Side-chain substitutions at an antibody interface with a putative GTP cyclohydrolase

The target is a putative GTP cyclohydrolase 1 type 2 from Eubacteriales, or possibly one domain of it: MDLSNITQVKLEIYTPAEYIVVLRDSLTALGACKIGSYDHVISWQETKGCWRPLEDSNPFQGEKGSICTGEEVKLEVRCPVGLVSEAQKVIREIHPYEEPVINIIPLINDWFE

The starting antibody Fv has heavy (HC) and light (LC) chains, each numbered sequentially: VH: QVQLQESGPGLVKPSETLSLTCTVSGFANRKIVLHWVRQAPGKGLEWLGVIFAYRFLTYNTPFTSRLTISVDTSKNQFSLKLSSVTAADTAVYYCARSVDSSLDHWGQGTLVTVSS VL: EIVLTQSPDFQSVTPKEKVTITCRASQSTSSKLHWYQQKPDQSPKLLIKHASTLESGIPSRFSGSGSGTDFTLTINSLEAEDAATYYCQQVYLDPLTFGQGTKLEIK

The two are predicted to dock like this:
Amino acid sequence: MDLSNITQVKLEIYTPAEYIVVLRDSLTALGACKIGSYDHVISWQETKGCWRPLEDSNPFQGEKGSICTGEEVKLEVRCPVGLVSEAQKVIREIHPYEEPVINIIPLINDWFE
Amino acid sequence: QVQLQESGPGLVKPSETLSLTCTVSGFANRKIVLHWVRQAPGKGLEWLGVIFAYRFLTYNTPFTSRLTISVDTSKNQFSLKLSSVTAADTAVYYCARSVDSSLDHWGQGTLVTVSS
Amino acid sequence: EIVLTQSPDFQSVTPKEKVTITCRASQSTSSKLHWYQQKPDQSPKLLIKHASTLESGIPSRFSGSGSGTDFTLTINSLEAEDAATYYCQQVYLDPLTFGQGTKLEIK
Repeated sequence: MDLSNITQVKLEIYTPAEYIVVLRDSLTALGACKIGSYDHVISWQETKGCWRPLEDSNPFQGEKGSICTGEEVKLEVRCPVGLVSEAQKVIREIHPYEEPVINIIPLINDWFE
Repeated sequence: QVQLQESGPGLVKPSETLSLTCTVSGFANRKIVLHWVRQAPGKGLEWLGVIFAYRFLTYNTPFTSRLTISVDTSKNQFSLKLSSVTAADTAVYYCARSVDSSLDHWGQGTLVTVSS
Repeated sequence: EIVLTQSPDFQSVTPKEKVTITCRASQSTSSKLHWYQQKPDQSPKLLIKHASTLESGIPSRFSGSGSGTDFTLTINSLEAEDAATYYCQQVYLDPLTFGQGTKLEIK
């Protein structure tokens, strides 16, 4: 599989729900979130998660050494490959977490026109 | 402890620009989330917009053409400009900070009257 | 836009009685709903966050319940100082919206 032929990725961003709209708008302004003749295109779903802050962390929430639980959304966005580096910078600047979870998933949609 | 204080003119003429400043003290967190909310006399609360991390903005839809929210980080000031005002823009204007989406700190509010 | 409809708009209440205020959303808010108290000539004050979590410093006679579209603020054993206007706010989707308010007056 030659990944050099990838033009689009899916971004999965785990975030408190308060940040859905500012992420949508900021990523759209960058040129992401576009499907054909539609922009501001995002989807999300509620998720539950857990984590344990390690001693060298500065957690947004939770105590070091204890497993914490919380609720977030998984926000899904389509993004051109050429914008991914800038998109990550924008997401990290907005996101409240020290280490936000951002998954970058290659899409092969263009291979099937 | 975060403290918020609005300031600006009490009277603005129709068609002019309403300009307000919120001075924010007691914090240094660049991840702050700041809102403008207004309340017409005898009416309910209306959300105007929010700024994340001193630069990422969302406005309430009716205001997107008239509203500018900005920040001066060197002065810890959070500002609102509303252009082309009418009598319908007469309200008490509040700035507020949110944590985990809740508006837990509010300024005292400042009344702006739009009148000729 | 998510429209919040509070009920009642106004209620005259007797001290020490239980008071219930409802807030209904036009679509699900995923329990991202807060309650505020506003006394005359004062700024709103946060009472309840995320439908049911009491804000620090708020008396335990206040409680919140509900999820999805139907939410309730309860004042157990009302006190004279609770005369105010109460607002719900949804924070799930922009534009953030408030209910129209419920004014409580003491008899």

All structures and outcomes described here are computational predictions, not measurements.

The first candidate carries LC L93F, which seems to leave predicted complex formation about where it is in the starting design. LC Leu93 rests against target Trp44, and the larger phenylalanine keeps that contact while reaching target Val21. However, LC Tyr92 loses its packing on target Ala17, which may offset the gain. The starting design remains the running best.

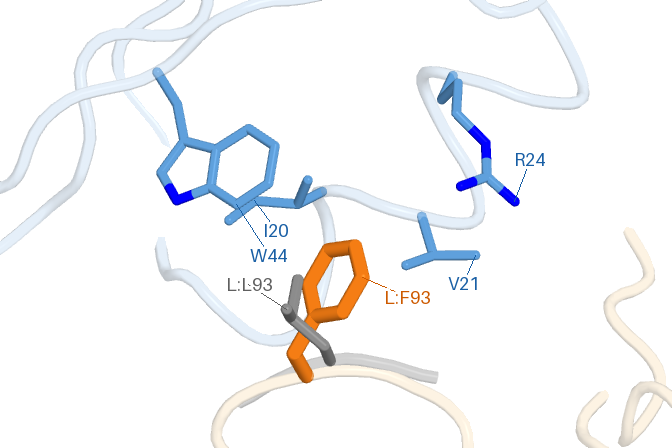
LC L93F is shown beside target Val21 and Trp44, with the old side chain in gray, the new one in orange and target residues in blue. These views use one predicted model apiece and draw its polar contacts as dashes; the discussion ignores those that don't recur across predictions.

With HC T58H and HC S101K together, predicted affinity falls sharply. Originally, HC Thr58 grazes target Val21, Val22 and Asp25, while HC Ser101 packs against target Glu18 and hydrogen-bonds to it through the serine backbone. The variant cannot be placed reliably on the target, and the loss cannot be assigned to either substitution.

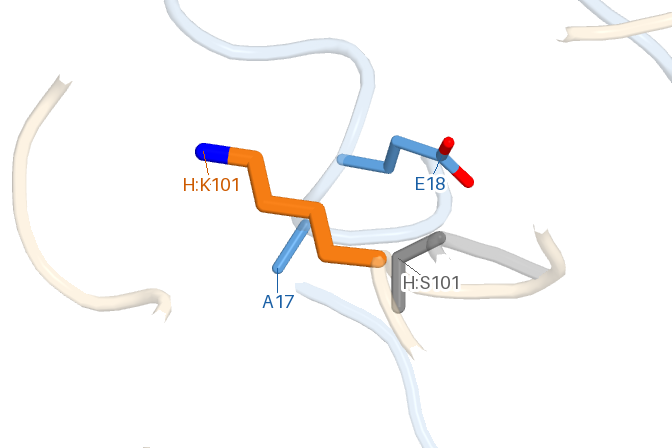
HC S101K is shown with target Ala17 and Glu18.

Pairing HC F56Y with LC T29V moves modelled binding essentially nowhere. In CDR-H2, the tyrosine retains the phenylalanine's contacts with target Val90, Glu93 and Ile94, reaches Ser26, and hydrogen-bonds to Glu93. LC position 29 makes no lasting contact in either form. Meanwhile, LC Tyr92 loses its packing on target Ala17 and its hydrogen bond to target Trp44, possibly cancelling any benefit. Neither substitution is kept.

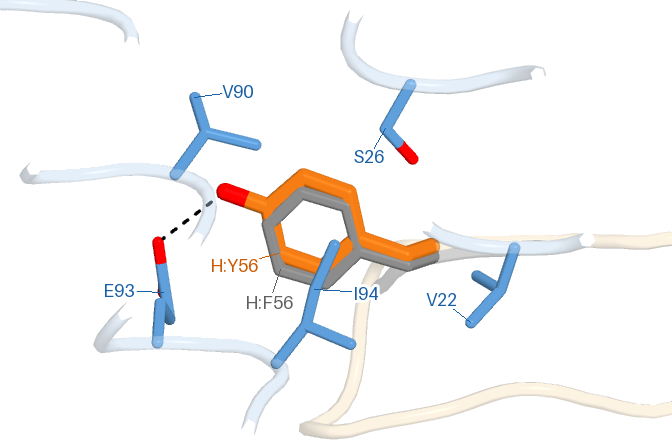
HC F56Y is shown among target Ser26, Val90, Glu93 and Ile94.

For HC R55H, the predicted direction of binding is steeply downward. HC Arg55, in CDR-H2, lies against target Glu93 and forms a salt bridge with it, whereas the variant has no dependable bound arrangement. Histidine is shorter and mostly uncharged, so it probably cannot sustain that pairing.

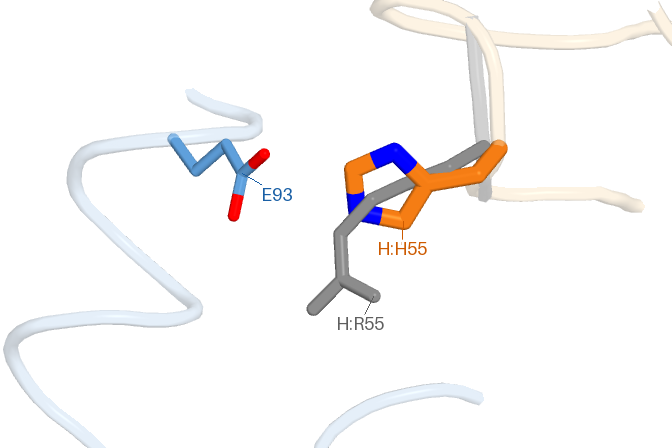
HC R55H is shown with target Glu93.

Relative to the running best, HC F52Y with HC F56Y seems to leave modelled complex formation largely unaffected. HC Tyr52 preserves the packing on target Tyr19 and Val22 and adds a hydrogen bond to the backbone of target Glu18, while HC Tyr56 again bonds to target Glu93. These bonds may only repay the cost of taking the hydroxyls out of water. The pair is set aside.

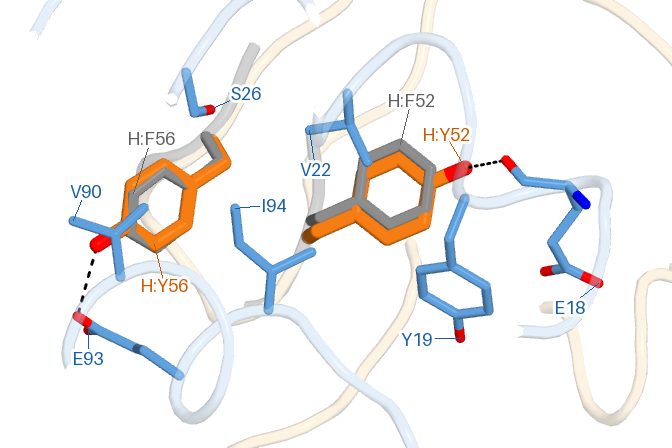
HC F52Y and HC F56Y are shown with target Glu18, Tyr19, Val22 and Glu93.

Predicted affinity for the HC S101R variant goes down. The serine's close fit against target Glu18 gives way to an uncertain placement of the antibody. Although a positive charge might seem to suit glutamate, this result and the earlier lysine-containing candidate suggest that this CDR-H3 site accommodates long side chains poorly.

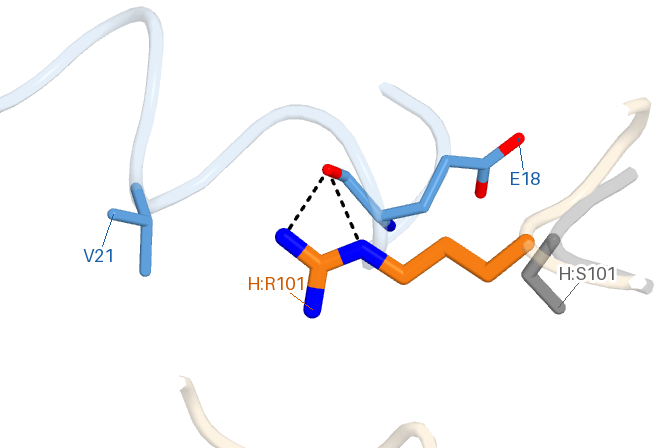
HC S101R is shown near target Glu18 and Val21.

HC T58Y pushes predicted binding upward. Where threonine only skims target Val21, Val22 and Asp25, tyrosine packs against them and hydrogen-bonds to Asp25. A ring tipped with a hydroxyl plausibly suits this helical patch, which is partly nonpolar and partly acidic. Nearby, HC Val33 gains contact with target Tyr19, the HC Asp100 backbone bonds to target Glu18, and HC Phe56 trades target Val90 for Val22. LC Tyr92 loses its contacts with target Ala17 and Trp44. This candidate becomes the running best.

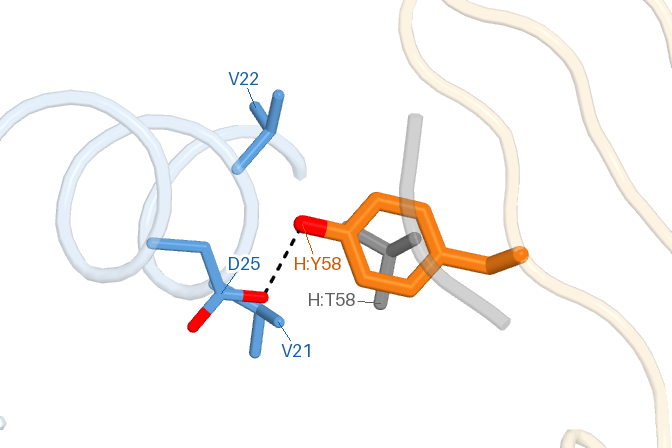
HC T58Y is shown with target Val21, Val22 and Asp25.

For HC S101H combined with LC D94T, computed binding declines from the new running best. The histidine keeps the backbone hydrogen bond to target Glu18 and adds packing and further bonding there, while LC position 94 only brushes target Val21 before and after. These contacts do not explain the decline, and both substitutions are dropped.

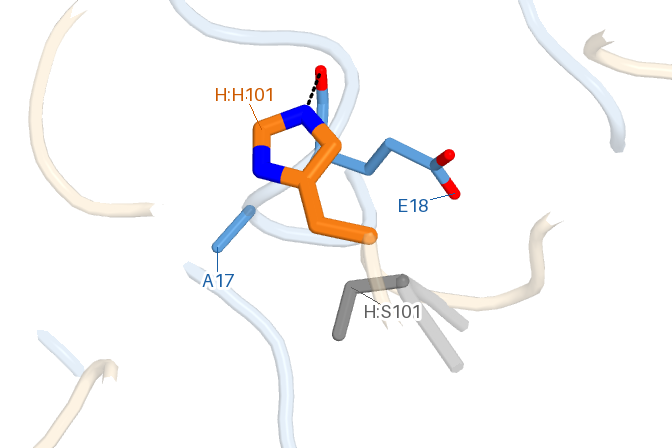
HC S101H is shown beside target Ala17 and Glu18.

Relative to the running best, HC F56Y with HC Y58Q is predicted neither to favor nor to disfavor complex formation appreciably. Glutamine still meets target Val21 and Val22 but gives up Asp25, and HC Asp100 loses its bond to target Glu18. In possible compensation, HC Tyr56 engages target Ser26, Val90 and Glu93, and LC Asp94 settles against target Val21. The running best still carries HC T58Y alone.

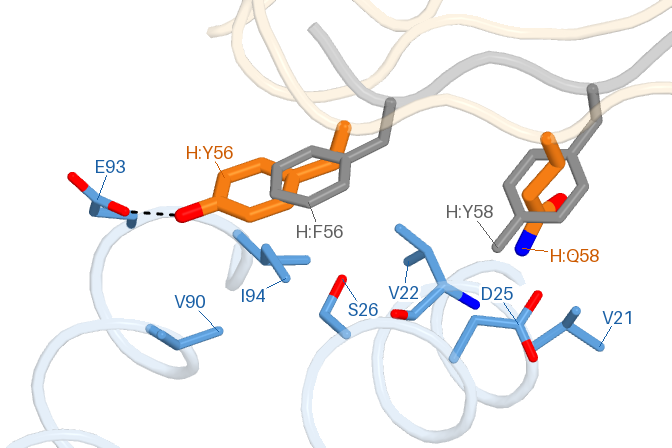
HC F56Y and HC Y58Q are shown with target Val21, Val22, Asp25 and Glu93.

Expected affinity drops with HC K31H. In the starting complex, this CDR-H1 lysine hydrogen-bonds to the backbone of target Arg92 and His95. Histidine retains the His95 bond, touches target Pro96 and bonds through its own backbone to target Tyr19, but lacks the link to Arg92. The flexible lysine and its charged amine probably serve these backbone carbonyls better.

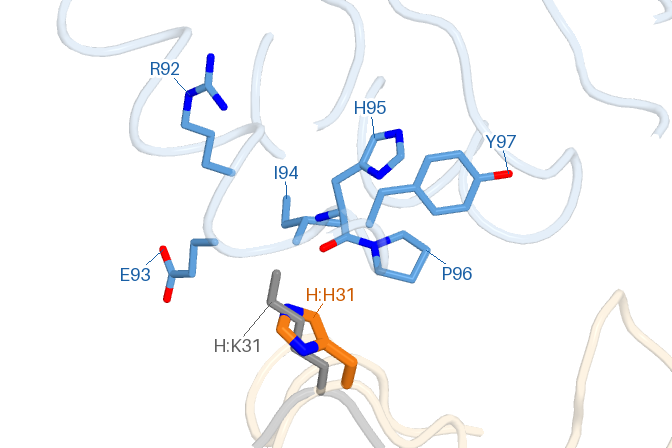
HC K31H is shown with target Arg92, His95 and Pro96.

HC R55G drives predicted binding far downward. Glycine removes the side chain that packs and pairs with target Glu93, and no reliable complex emerges. Together with the histidine result, this suggests that arginine's reach and charge anchor the interface.

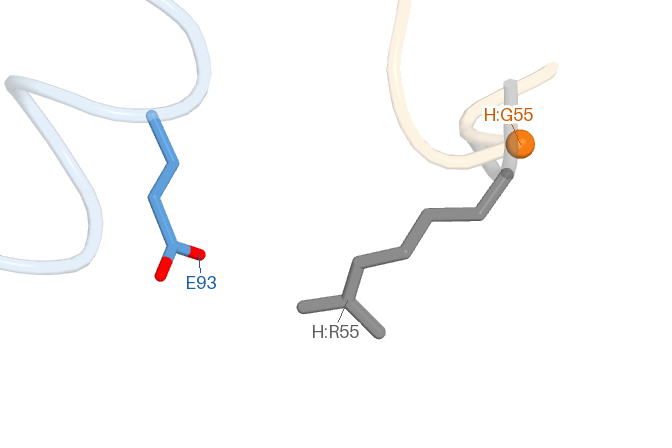
HC R55G is shown beside target Glu93.

For HC F56Y together with LC D94L, the predicted direction is upward. HC Tyr56 leaves target Val22, keeps Ile94, and gains Ser26, Val90 and a hydrogen bond to Glu93. In CDR-L3, leucine packs against target Val21, which aspartate scarcely reaches, a plausibly better match for a nonpolar surface. The antibody also shifts: HC Ala53 takes over packing on target Glu93 from HC Arg55, LC Ser30 bonds to target Glu71, and HC Asp100 approaches the like-charged target Glu18. Neither substitution is tested alone, so the gain belongs to the pair, and both enter the running best.

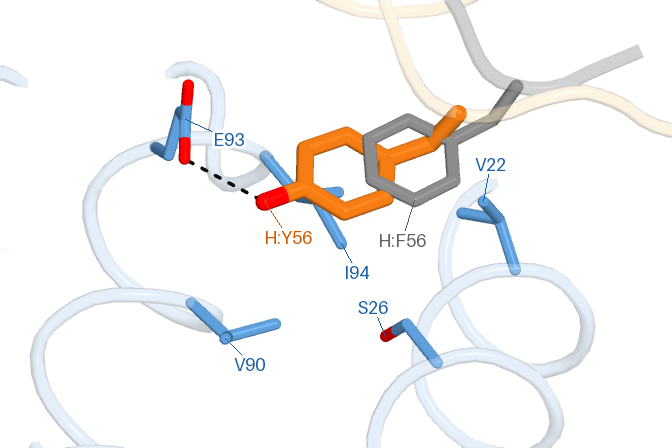
HC F56Y is shown with target Val22, Ser26, Val90, Glu93 and Ile94.

Against this running best, HC F52Y with HC D100F seems to leave predicted complex formation much the same. HC Tyr52 again bonds to the backbone of target Glu18, and HC Phe100 replaces the nearby like charge with packing on target Phe60. The bond from LC Ser30 to target Glu71 disappears, although it is unclear whether that offsets the apparent gains. Neither substitution is retained.

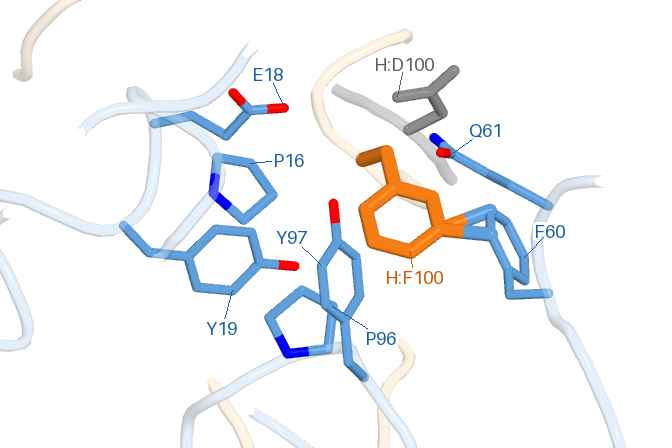
HC D100F is shown near target Glu18, Tyr19 and Phe60.

Predicted affinity for the HC F52L variant goes down. Leucine still contacts target Tyr19 and Val22, but HC Ala53 no longer rests on target Glu93. Since both candidates with tyrosine here hold their level, a broad aromatic ring may fit this surface better than a branched side chain.

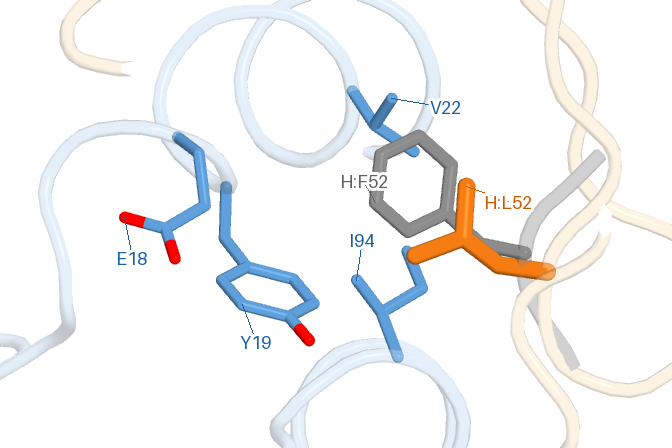
HC F52L is shown with target Tyr19 and Val22.

HC V33P moves modelled binding upward. Valine and proline alike make only glancing contact with target Tyr19, so direct packing does not explain the gain. Elsewhere, HC Asp100 no longer sits close to target Glu18, and LC Ser30 loses its bond to target Glu71. Proline may restrain CDR-H1 or indirectly ease charge repulsion, and it is carried forward.

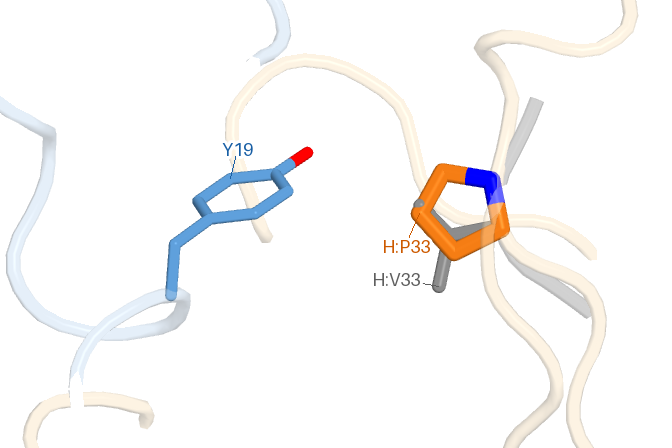
HC V33P is shown beside target Tyr19.

The overall best design combines HC V33P, HC F56Y, HC T58Y and LC D94L. It has a confidently modelled interface and is predicted to bind far better than the starting design. Its sequence is: VH: QVQLQESGPGLVKPSETLSLTCTVSGFANRKIPLHWVRQAPGKGLEWLGVIFAYRYLYYNTPFTSRLTISVDTSKNQFSLKLSSVTAADTAVYYCARSVDSSLDHWGQGTLVTVSS VL: EIVLTQSPDFQSVTPKEKVTITCRASQSTSSKLHWYQQKPDQSPKLLIKHASTLESGIPSRFSGSGSGTDFTLTINSLEAEDAATYYCQQVYLLPLTFGQGTKLEIK

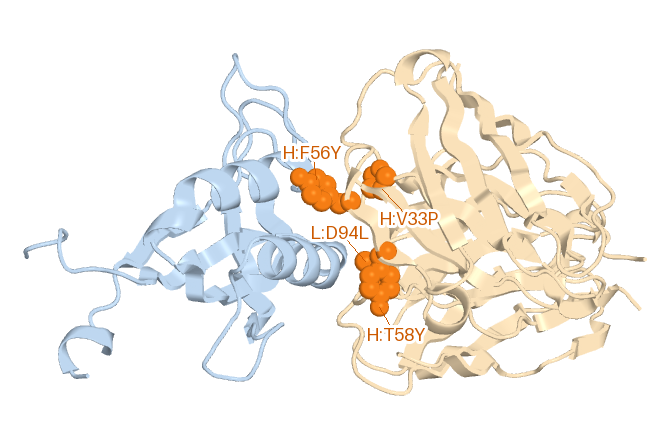
The whole final complex is shown with the target in pale blue, the binder in pale orange and the substituted side chains as orange spheres.

Taken together, the predictions favor a binder that covers the target's helical surfaces around Val21 and Glu93, chiefly through CDR-H2. They favor arginine at HC 55 to pair with target Glu93, lysine at HC 31 to bond to the neighboring target backbone, and an aromatic ring at HC 52 against target Tyr19 and Val22. Tyrosine suits HC 58, although only its packing on target Val21 persists in the final complex. Tyrosine at HC 56 and leucine at LC 94 help as a pair, and proline helps at HC 33 despite little direct contact. LC Tyr92 and LC Leu93 complete the interface around target Trp44, while a small serine at HC 101 meets target Glu18. The predictions argue against shortening or neutralizing HC Arg55 or HC Lys31, removing the ring at HC 52, or placing bulky basic residues at HC 101, and they show no dependable benefit from simply adding hydrogen bonds.